# An antibody Fv against an Acetobacteraceae acylphosphatase

The target, an acylphosphatase from Acetobacteraceae: MIAKSLILTGRVQGVGFRDWMMVRARRLGLAGWVRNRRDGSLEALVAGDAPAVEELLRACRRGPPGAEVVTVTEDFAEPPVEPGFVKRPTAAVAGQG

The starting Fv: VH: QVQLQQPGAELVKPGASVKMSCKASGYTFTNYNMTWVKQRPGQGLEWIGDIDADYGSTNYNEKFKSKATLTVDTSSSTAYMQLRSLTSEDSAVYYCARGNNYTNPNTPLESYWGQGTSVTVSS VL: DIVLTQSPVSLAVSLGQRATISCRASESLLLNGYLFLYWYQQKPGQAPKLLIYRASNLASGIPARFSGSGSRTDFTLTIHPVEADDVATYYCQQGAKLPPTFGGGTKLEIK

Backbone model:
């Protein structure tokens, strides 16, 4: 059982990435969330069984059709407080606006 | 070694449909999306759409939504494109190309294309 | 759709000289801090071959005599020195906005 935070850059918004990730995360039994950030990046928290988390990370490196992922930054994180995997509202970039 | 095999040519009648294949080898098929591109002399290159080789979801150029259908068969590592209601405008070379995957920043991007299928629509 | 305009339509260059091909976009190709402009080489009867990705990065296996530069809407492919193997048509392609679109091509010949 692990939790990871992700920041994805590139053409990652406007391509159905959040829905695509939510469908995959739910099939893998993962908890967490995904959201757009105002700087154009995509942010996620992903938690669950380590092989399942790694499978989702591998898929995110390619992204859905129409995406062009340039970087994926991952760090260990605190597990989410809520069960399930959901989309969250668009967030400000680091430093809170 | 990565290869994308496409049939060389298809001769078809106006109004018919054609389904062409792109058979992948040398890599894990489900780790990459598959892109399709049309090329006519004088019209240049046009992006048709992408397909997720794992789950089959697609993203189409609006211009081709009513013309092309993209599918995959993961058991045979093969992507397919069907073109319907063929006209002379559809006579072209059609390429499949493996989509990009995130790479280490220190590793140059690799790109792989099939050699193309030449579709000729004639009455 | 973003329109890419290449110039010149064709050029002839002596072996060993510099070839310069330009691509102008109708909208900025800057997205999320990256320039989504790609250069391809295509020889007759062959698939396009990626030369340059994200404006200035050499693709795997591409010799350093190919280079790319540019900003937002104005981009350049430079070949120096030109070799006989470079006879081809060159295309720019944008990936900043769906659908991805291509320039009309520039045919390079040896003088």
């Amino acid at each position: 059982m692990i939790a990871k935070s992700l920041i994805l850059t590139g053409r990652v918004q406007g391509v159905g990435f959040r829905d695509w990730m939510m469908v995959r995360a739910r099939r893998l039994g993962l908890a967490g969330w995904v959201r757009n950030r105002r700087d154009g990046s995509l942010e996620a928290l992903v938690a669950g069984d380590a092989p399942a988390v790694e499978e989702l990370l591998r898929a995110c490196r390619r992204g859905p059709p129409g995406a062009e992922v340039v970087t994926v930054t991952e760090d260990f994180a605190e597990p989410p407080v809520e069960p399930g995997f959901v989309k969250r509202p668009t967030a400000a970039v680091a430093g809170q606006g | 070694q990565v290869q994308l095999q496409q049939p060389g040519a298809e001769l078809v009648k106006p109004g018919a449909s054609v389904k062409m294949s792109c058979k992948a080898s040398g890599y894990t098929f489900t780790n990459y999306n598959m892109t399709w591109v049309k090329q006519r002399p004088g019209q240049g290159l046009e992006w048709i759409g992408d397909i997720d080789a794992d789950y089959g979801s697609t993203n189409y150029n609006e211009k081709f939504k009513s013309k092309a259908t993209l599918t995959v068969d993961t058991s045979s590592s093969t992507a397919y494109m069907q073109l319907r209601s063929l006209t002379s405008e559809d006579s072209a070379v059609y390429y499949c190309a493996r989509g990009n995957n995130y790479t280490n920043p220190n590793t140059p991007l690799e790109s792989y294309w099939g050699q193309g299928t030449s579709v000729t629509v004639s009455s | 759709d973003i329109v890419l305009t290449q110039s010149p339509v064709s050029l002839a260059v002596s072996l060993g000289q510099r070839a310069t091909i330009s691509c102008r976009a109708s909208e900025s190709l800057l997205l999320n801090g990256y320039l989504f402009l790609y250069w391809y080489q295509q020889k007759p009867g062959q698939a396009p071959k990626l030369l340059i990705y994200r404006a200035s990065n050499l693709a795997s296996g591409i010799p350093a005599r190919f280079s790319g530069s540019g900003s937002r809407t104005d981009f350049t492919l430079t070949i120096h020195p030109v070799e006989a193997d470079d006879v081809a048509t060159y295309y720019c392609q944008q990936g900043a906005k769906l659908p991805p679109t291509f320039g009309g091509g520039t045919k390079l010949e040896i003088k």

The site centers on the target's G63–V69 loop, which carries P64, P65 and the acidic E68. On one side, helices present W20 and an arginine-rich surface of R24, R27, R61 and R62; on the other lie T9, G10, R11, D39 and V70. Numbering is sequential along each chain and follows no antibody scheme. The structures and all effects on binding are predictions, plausible but never measured. Each variant is compared with the reference, the best design so far.

## 1. Light-chain N32D

Light-chain N32D is disfavored by the calculation. In CDR-L1, the asparagine hydrogen-bonds to the backbone of target G10 and D39. Aspartate keeps only the G10 bond and puts a negative charge near target D39, so repulsion is a likely cause.

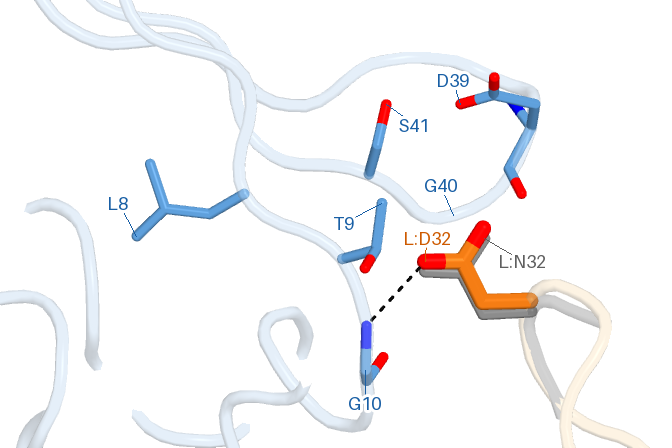
Light-chain N32D near target T9, G10 and D39, with the old side chain gray, the new one orange and target residues blue. Each close-up shows one of several predicted models, with close polar atoms joined by dashes; the text counts only contacts that most of the models share.

## 2. Heavy-chain N31K

Heavy-chain N31K, in CDR-H1, is also disfavored. The asparagine's hydrogen bond to target R58 disappears, and lysine only grazes R58 and R62, where its positive charge is probably unwelcome. Contacts around target E68 rearrange too, so the cause may not be purely local.

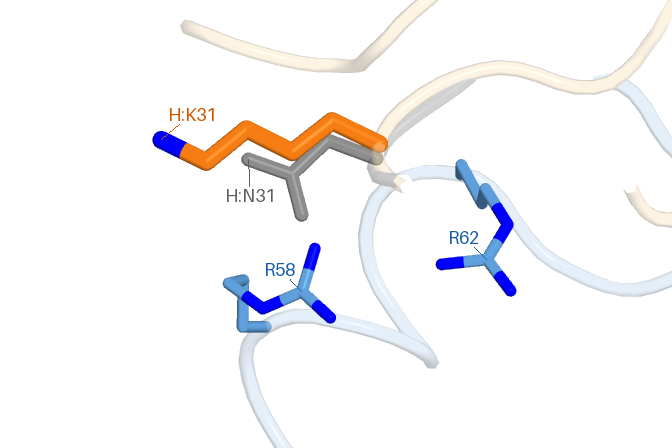
Heavy-chain N31K beside target R58 and R62.

## 3. Heavy-chain Y102H

With heavy-chain Y102H, the calculation favors the reference. The CDR-H3 tyrosine lies against target R61, V70 and T71 and makes a backbone hydrogen bond with R61. Histidine finds no lasting contact and the Fv shifts on the target, suggesting that the larger ring helps fix its position.

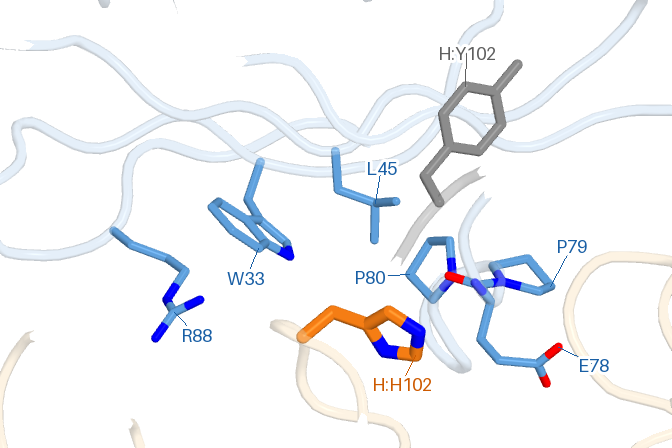
Heavy-chain Y102H, with the old binder laid onto the new pose and target W33, L45, E78 and R88 drawn.

## 4. Heavy-chain N101I

Heavy-chain N101I is favored by the calculation and becomes the reference. The CDR-H3 asparagine rests against target R61 and R62, the isoleucine against R62 alone. A hydrophobic side chain may suit the arginine's aliphatic stem, though the contacts alone do not explain the gain.

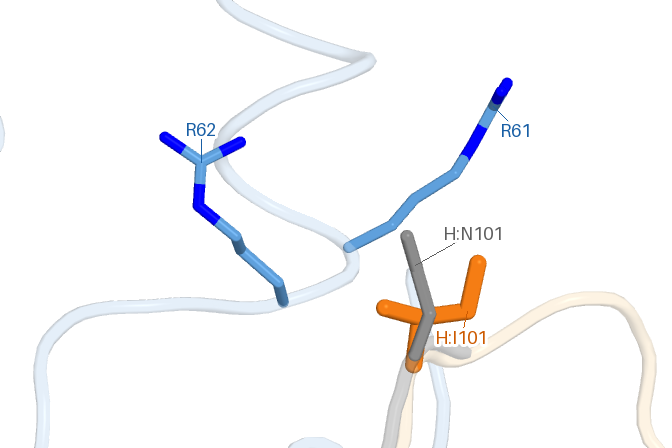
Heavy-chain N101I with target R61 and R62.

## 5. Heavy-chain A53P/S57E

The CDR-H2 pair, heavy-chain A53P/S57E, is favored, and both replacements carry forward. Where serine only skims target W20 and P65, glutamate forms a salt bridge with R24 and lies against P65. Proline just reaches target R62, whereas alanine has no stable contact. The salt bridge is an attractive explanation, but proline could also stiffen the loop, and their effects cannot be separated.

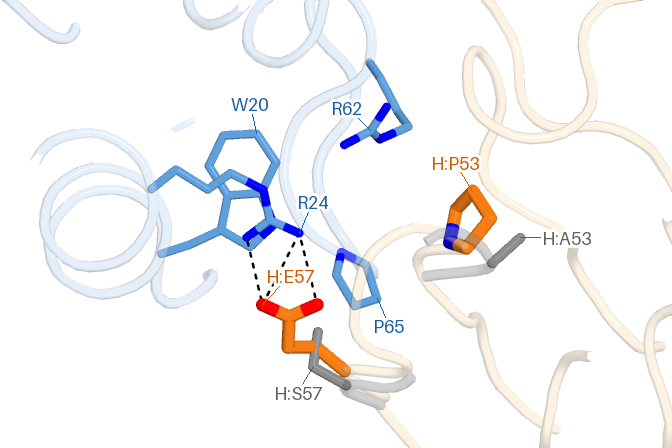
Heavy-chain A53P/S57E with target W20, R24, R62 and P65.

## 6. Heavy-chain D52V

Heavy-chain D52V comes out disfavored. This CDR-H2 aspartate forms salt bridges with target R24 and R62 and a hydrogen bond with W20. Valine offers only nonpolar contact with target P64 and P65. Heavy-chain E57 takes over the W20 bond, apparently without making up for the lost charge pairing.

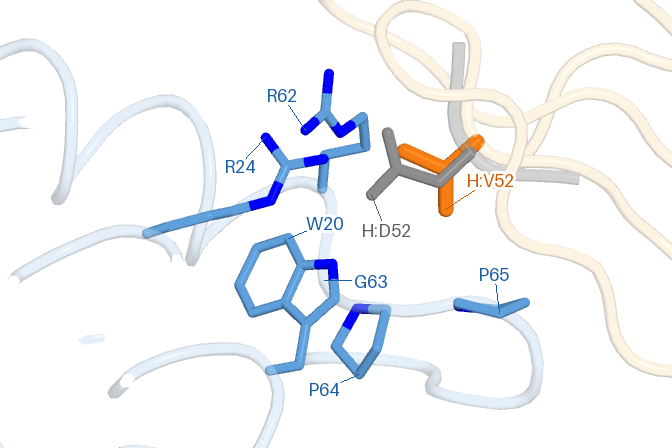
Heavy-chain D52V among target W20, R24, R62, P64 and P65.

## 7. Light-chain L98K

Light-chain L98K, in CDR-L3, is disfavored by the calculation. Leucine sits against target G66; lysine leaves it and only brushes R11. Heavy-chain N33 and N59 also lose their hydrogen bonds to the backbone of target P64 and P65, respectively. A looser fit to this loop may contribute, though the cause is uncertain.

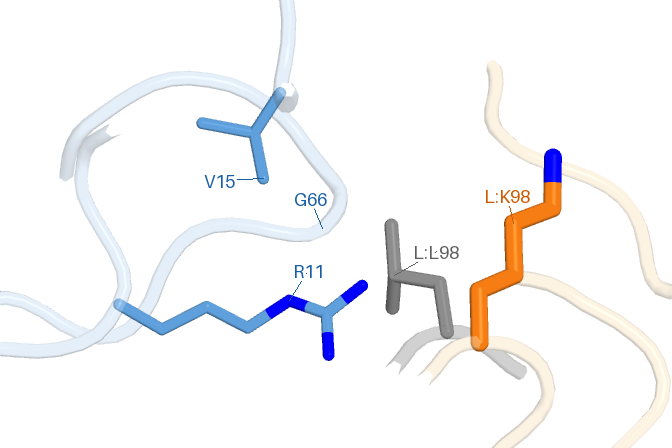
Light-chain L98K near target R11, V15 and G66.

## 8. Heavy-chain N33L

For heavy-chain N33L, the calculation again favors the reference. The CDR-H1 asparagine touches target R62 and hydrogen-bonds to the backbone of G63 and P64. Leucine settles against target P64 and P65, but its side chain cannot satisfy polar backbone groups, which probably accounts for the loss.

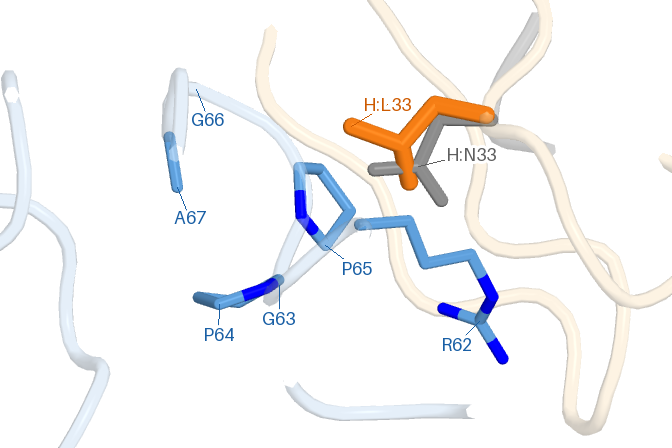
Heavy-chain N33L along target R62 to A67.

## 9. Light-chain G95R

Light-chain G95R is favored and joins the reference. The CDR-L3 glycine makes a backbone hydrogen bond to target R11; arginine instead lies along E68 and forms a salt bridge with it. Pairing that acid seems to outweigh both the lost bond and the lost packing of heavy-chain N100 against target E68.

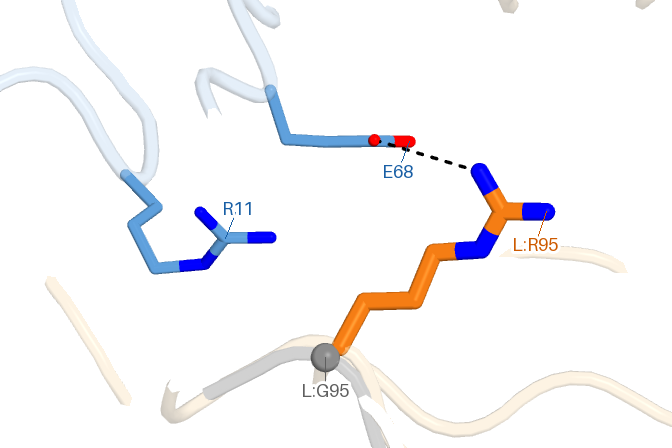
Light-chain G95R with target R11 and E68.

## 10. Heavy-chain N31D

Heavy-chain N31D is neutral in the calculation, so the reference stands. By now the asparagine only grazes target R62, and aspartate is similarly marginal beside R58 and R62. Its charge suits the neighborhood, but it forms no salt bridge here.

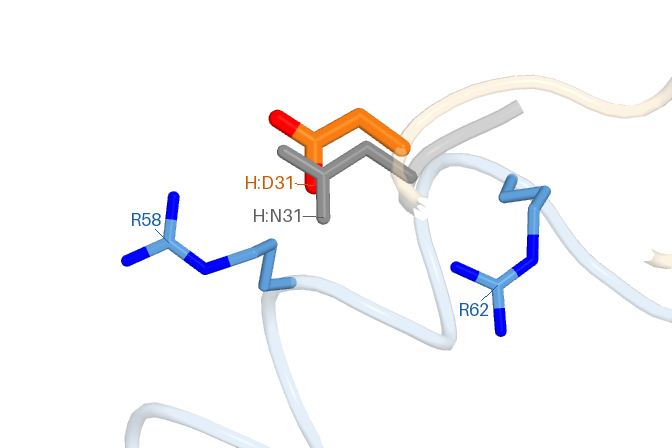
Heavy-chain N31D beside target R58 and R62.

## 11. Light-chain L98R/P99S

Light-chain L98R/P99S makes no clear difference and is not kept. Arginine trades leucine's packing against target G66 for glancing contacts with R11, G14, V15 and G66; neither proline nor serine engages the target. The bonds to target P64 and P65 vanish as with light-chain L98K, so their loss alone cannot explain that earlier penalty.

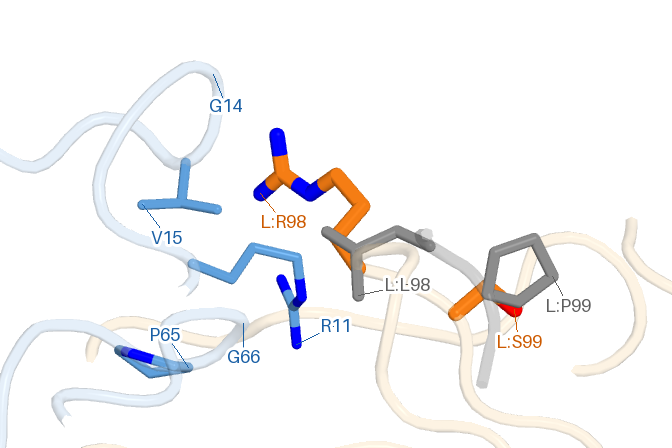
Light-chain L98R/P99S near target R11, G14, V15 and G66.

## 12. Light-chain P99S

On its own, light-chain P99S is neither favored nor disfavored. This CDR-L3 position has no persistent target contact before or after. Heavy-chain hydrogen bonds to the target's P64–G66 backbone drop out while packing appears at R62 and V15, perhaps in compensation.

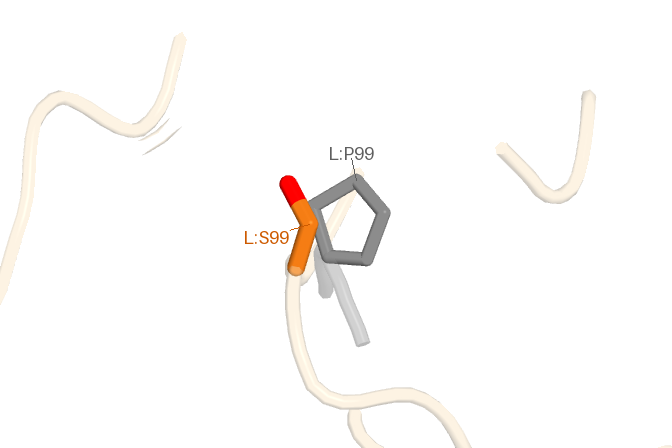
Light-chain P99S, with no target residue close enough to draw.

## 13. Heavy-chain N31D/light-chain L98R

Together, heavy-chain N31D/light-chain L98R come out level with the reference, and neither is retained. The aspartate now forms a salt bridge with target R58, while the arginine gives up leucine's G66 contact and approaches the like-charged R11. Gain and loss may cancel, although contacts also change around target R61–P65.

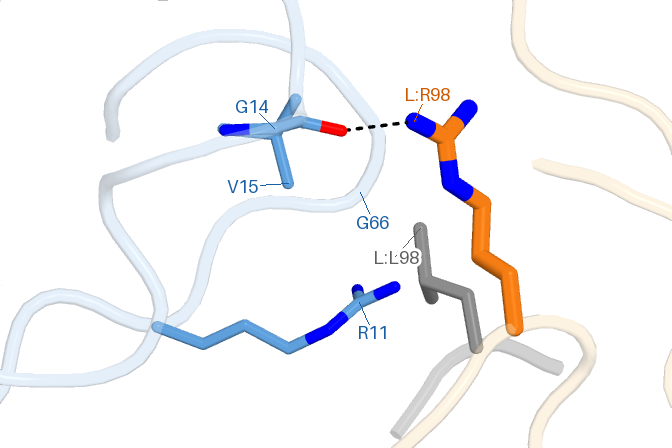
Light-chain L98R with target R11, G14, V15 and G66.

## 14. Heavy-chain N31S

Heavy-chain N31S leaves the prediction essentially unchanged. Serine, like asparagine, merely brushes target R62, consistent with a peripheral position that accepts small polar side chains.

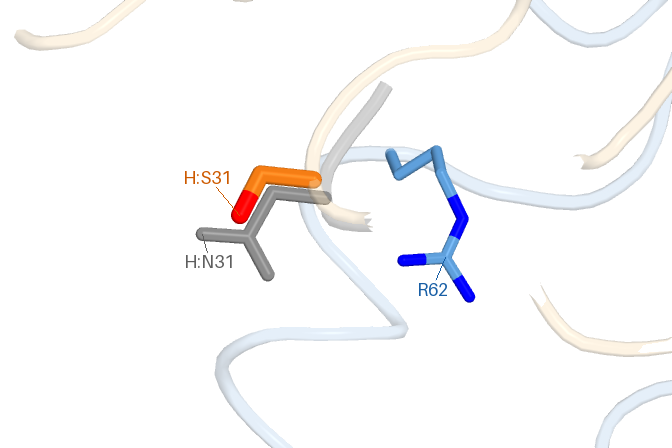
Heavy-chain N31S beside target R62.

## 15. Heavy-chain D54W

Heavy-chain D54W is strongly disfavored by the calculation. In the reference, this CDR-H2 aspartate forms salt bridges with target R24 and R62. Tryptophan loses them and, for all its bulk, scarcely reaches target E55 and R62. The missing charge is the likeliest cause, although contacts with target P64 and G10 also suffer.

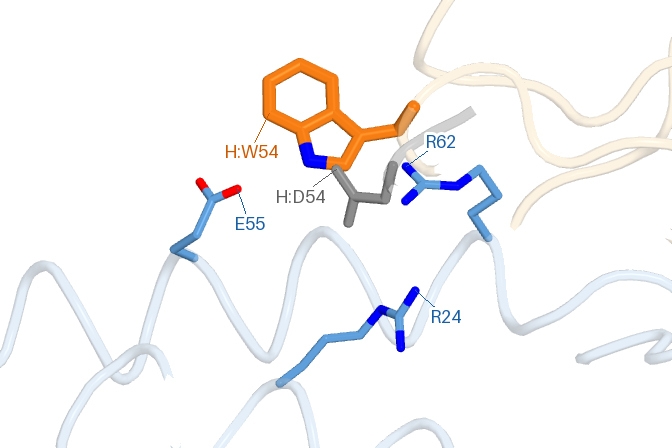
Heavy-chain D54W with target R24, E55 and R62.

## 16. Heavy-chain I101E

Heavy-chain I101E is disfavored by a wide margin. Isoleucine leans on target R62, but glutamate finds no stable partner despite the nearby arginines. Neighboring heavy-chain Y102 also loses its hydrogen bond and packing with target E68. The position appears to reward nonpolar contact, and an unpaired acid near E68 may be costly.

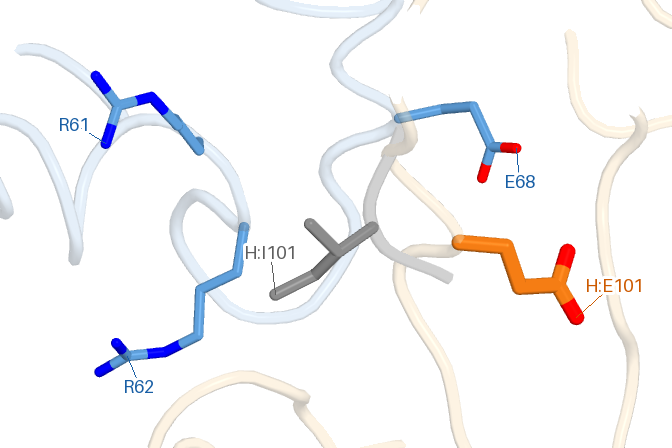
Heavy-chain I101E with target R61, R62 and E68.

## 17. Light-chain N32T

Light-chain N32T is neutral and is not carried forward. Threonine keeps the hydrogen bond to the target G10 backbone and touches G40, but loses the D39 bond, while light-chain Y34 releases target T9 and G10. That tolerance suggests aspartate's earlier penalty owes more to charge than to the missing bond.

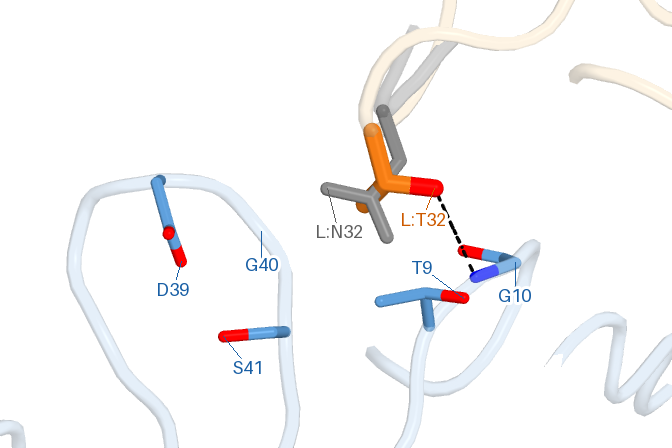
Light-chain N32T near target T9, G10, D39 and G40.

## 18. Heavy-chain N100H

To heavy-chain N100H the calculation is indifferent, and the reference stays. Asparagine and histidine each hydrogen-bond to target E68 from CDR-H3, so the ring appears to do the amide's job.

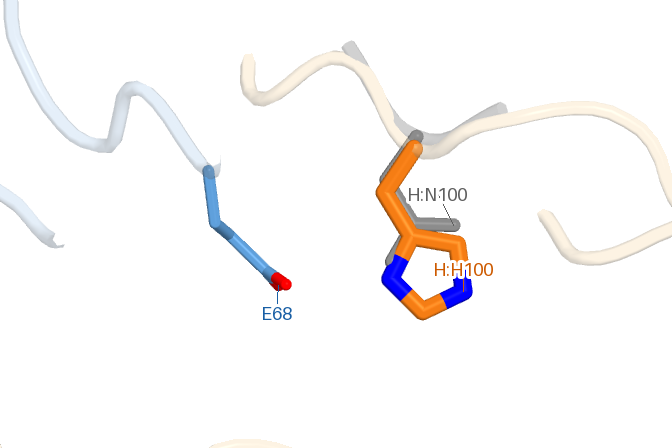
Heavy-chain N100H beside target E68.

## The final design and what the target wants

The best design combines heavy-chain A53P/S57E/N101I with light-chain G95R. The calculation strongly favors it over the start and predicts its interface with confidence.

Its sequence: VH: QVQLQQPGAELVKPGASVKMSCKASGYTFTNYNMTWVKQRPGQGLEWIGDIDPDYGETNYNEKFKSKATLTVDTSSSTAYMQLRSLTSEDSAVYYCARGNIYTNPNTPLESYWGQGTSVTVSS VL: DIVLTQSPVSLAVSLGQRATISCRASESLLLNGYLFLYWYQQKPGQAPKLLIYRASNLASGIPARFSGSGSRTDFTLTIHPVEADDVATYYCQQRAKLPPTFGGGTKLEIK

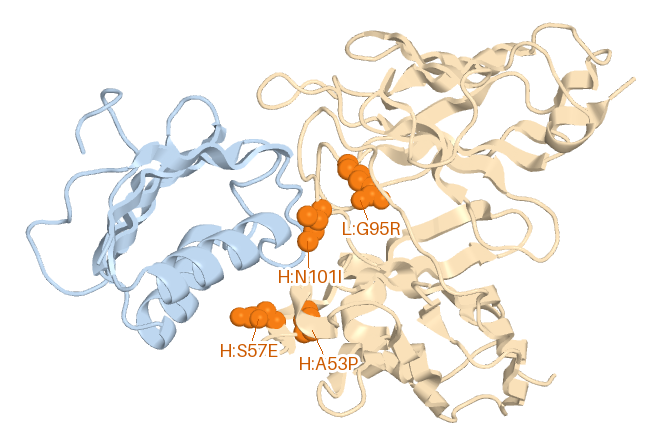
The whole final complex, with the target pale blue, the binder pale orange and side chains that differ from the start as orange spheres.

The predictions favor charges placed where they have a definite partner. Against target R24 and R62, that means an acidic CDR-H2, with aspartates at heavy-chain 52 and 54; heavy-chain E57 fits the pattern, though it is tested only alongside P53. Target E68 prefers the reverse, an arginine at light-chain 95, supported by a hydrogen-bond donor at heavy-chain 100.

Around these charges, the predictions favor hydrophobic isoleucine at heavy-chain 101 against target R62, tyrosine at heavy-chain 102, which ends up along target E68–V70, and asparagine at heavy-chain 33 for the loop backbone. Heavy-chain 31 and light-chain 32 and 99 accept some small polar alternatives without gain, and nothing tried improves on leucine at light-chain 98.

The largest predicted penalties come from tryptophan at heavy-chain 54 and glutamate at heavy-chain 101. Also best avoided are aspartate at light-chain 32, lysine at heavy-chain 31 or light-chain 98, and hydrophobic replacements for the polar groups at heavy-chain 33 and 52.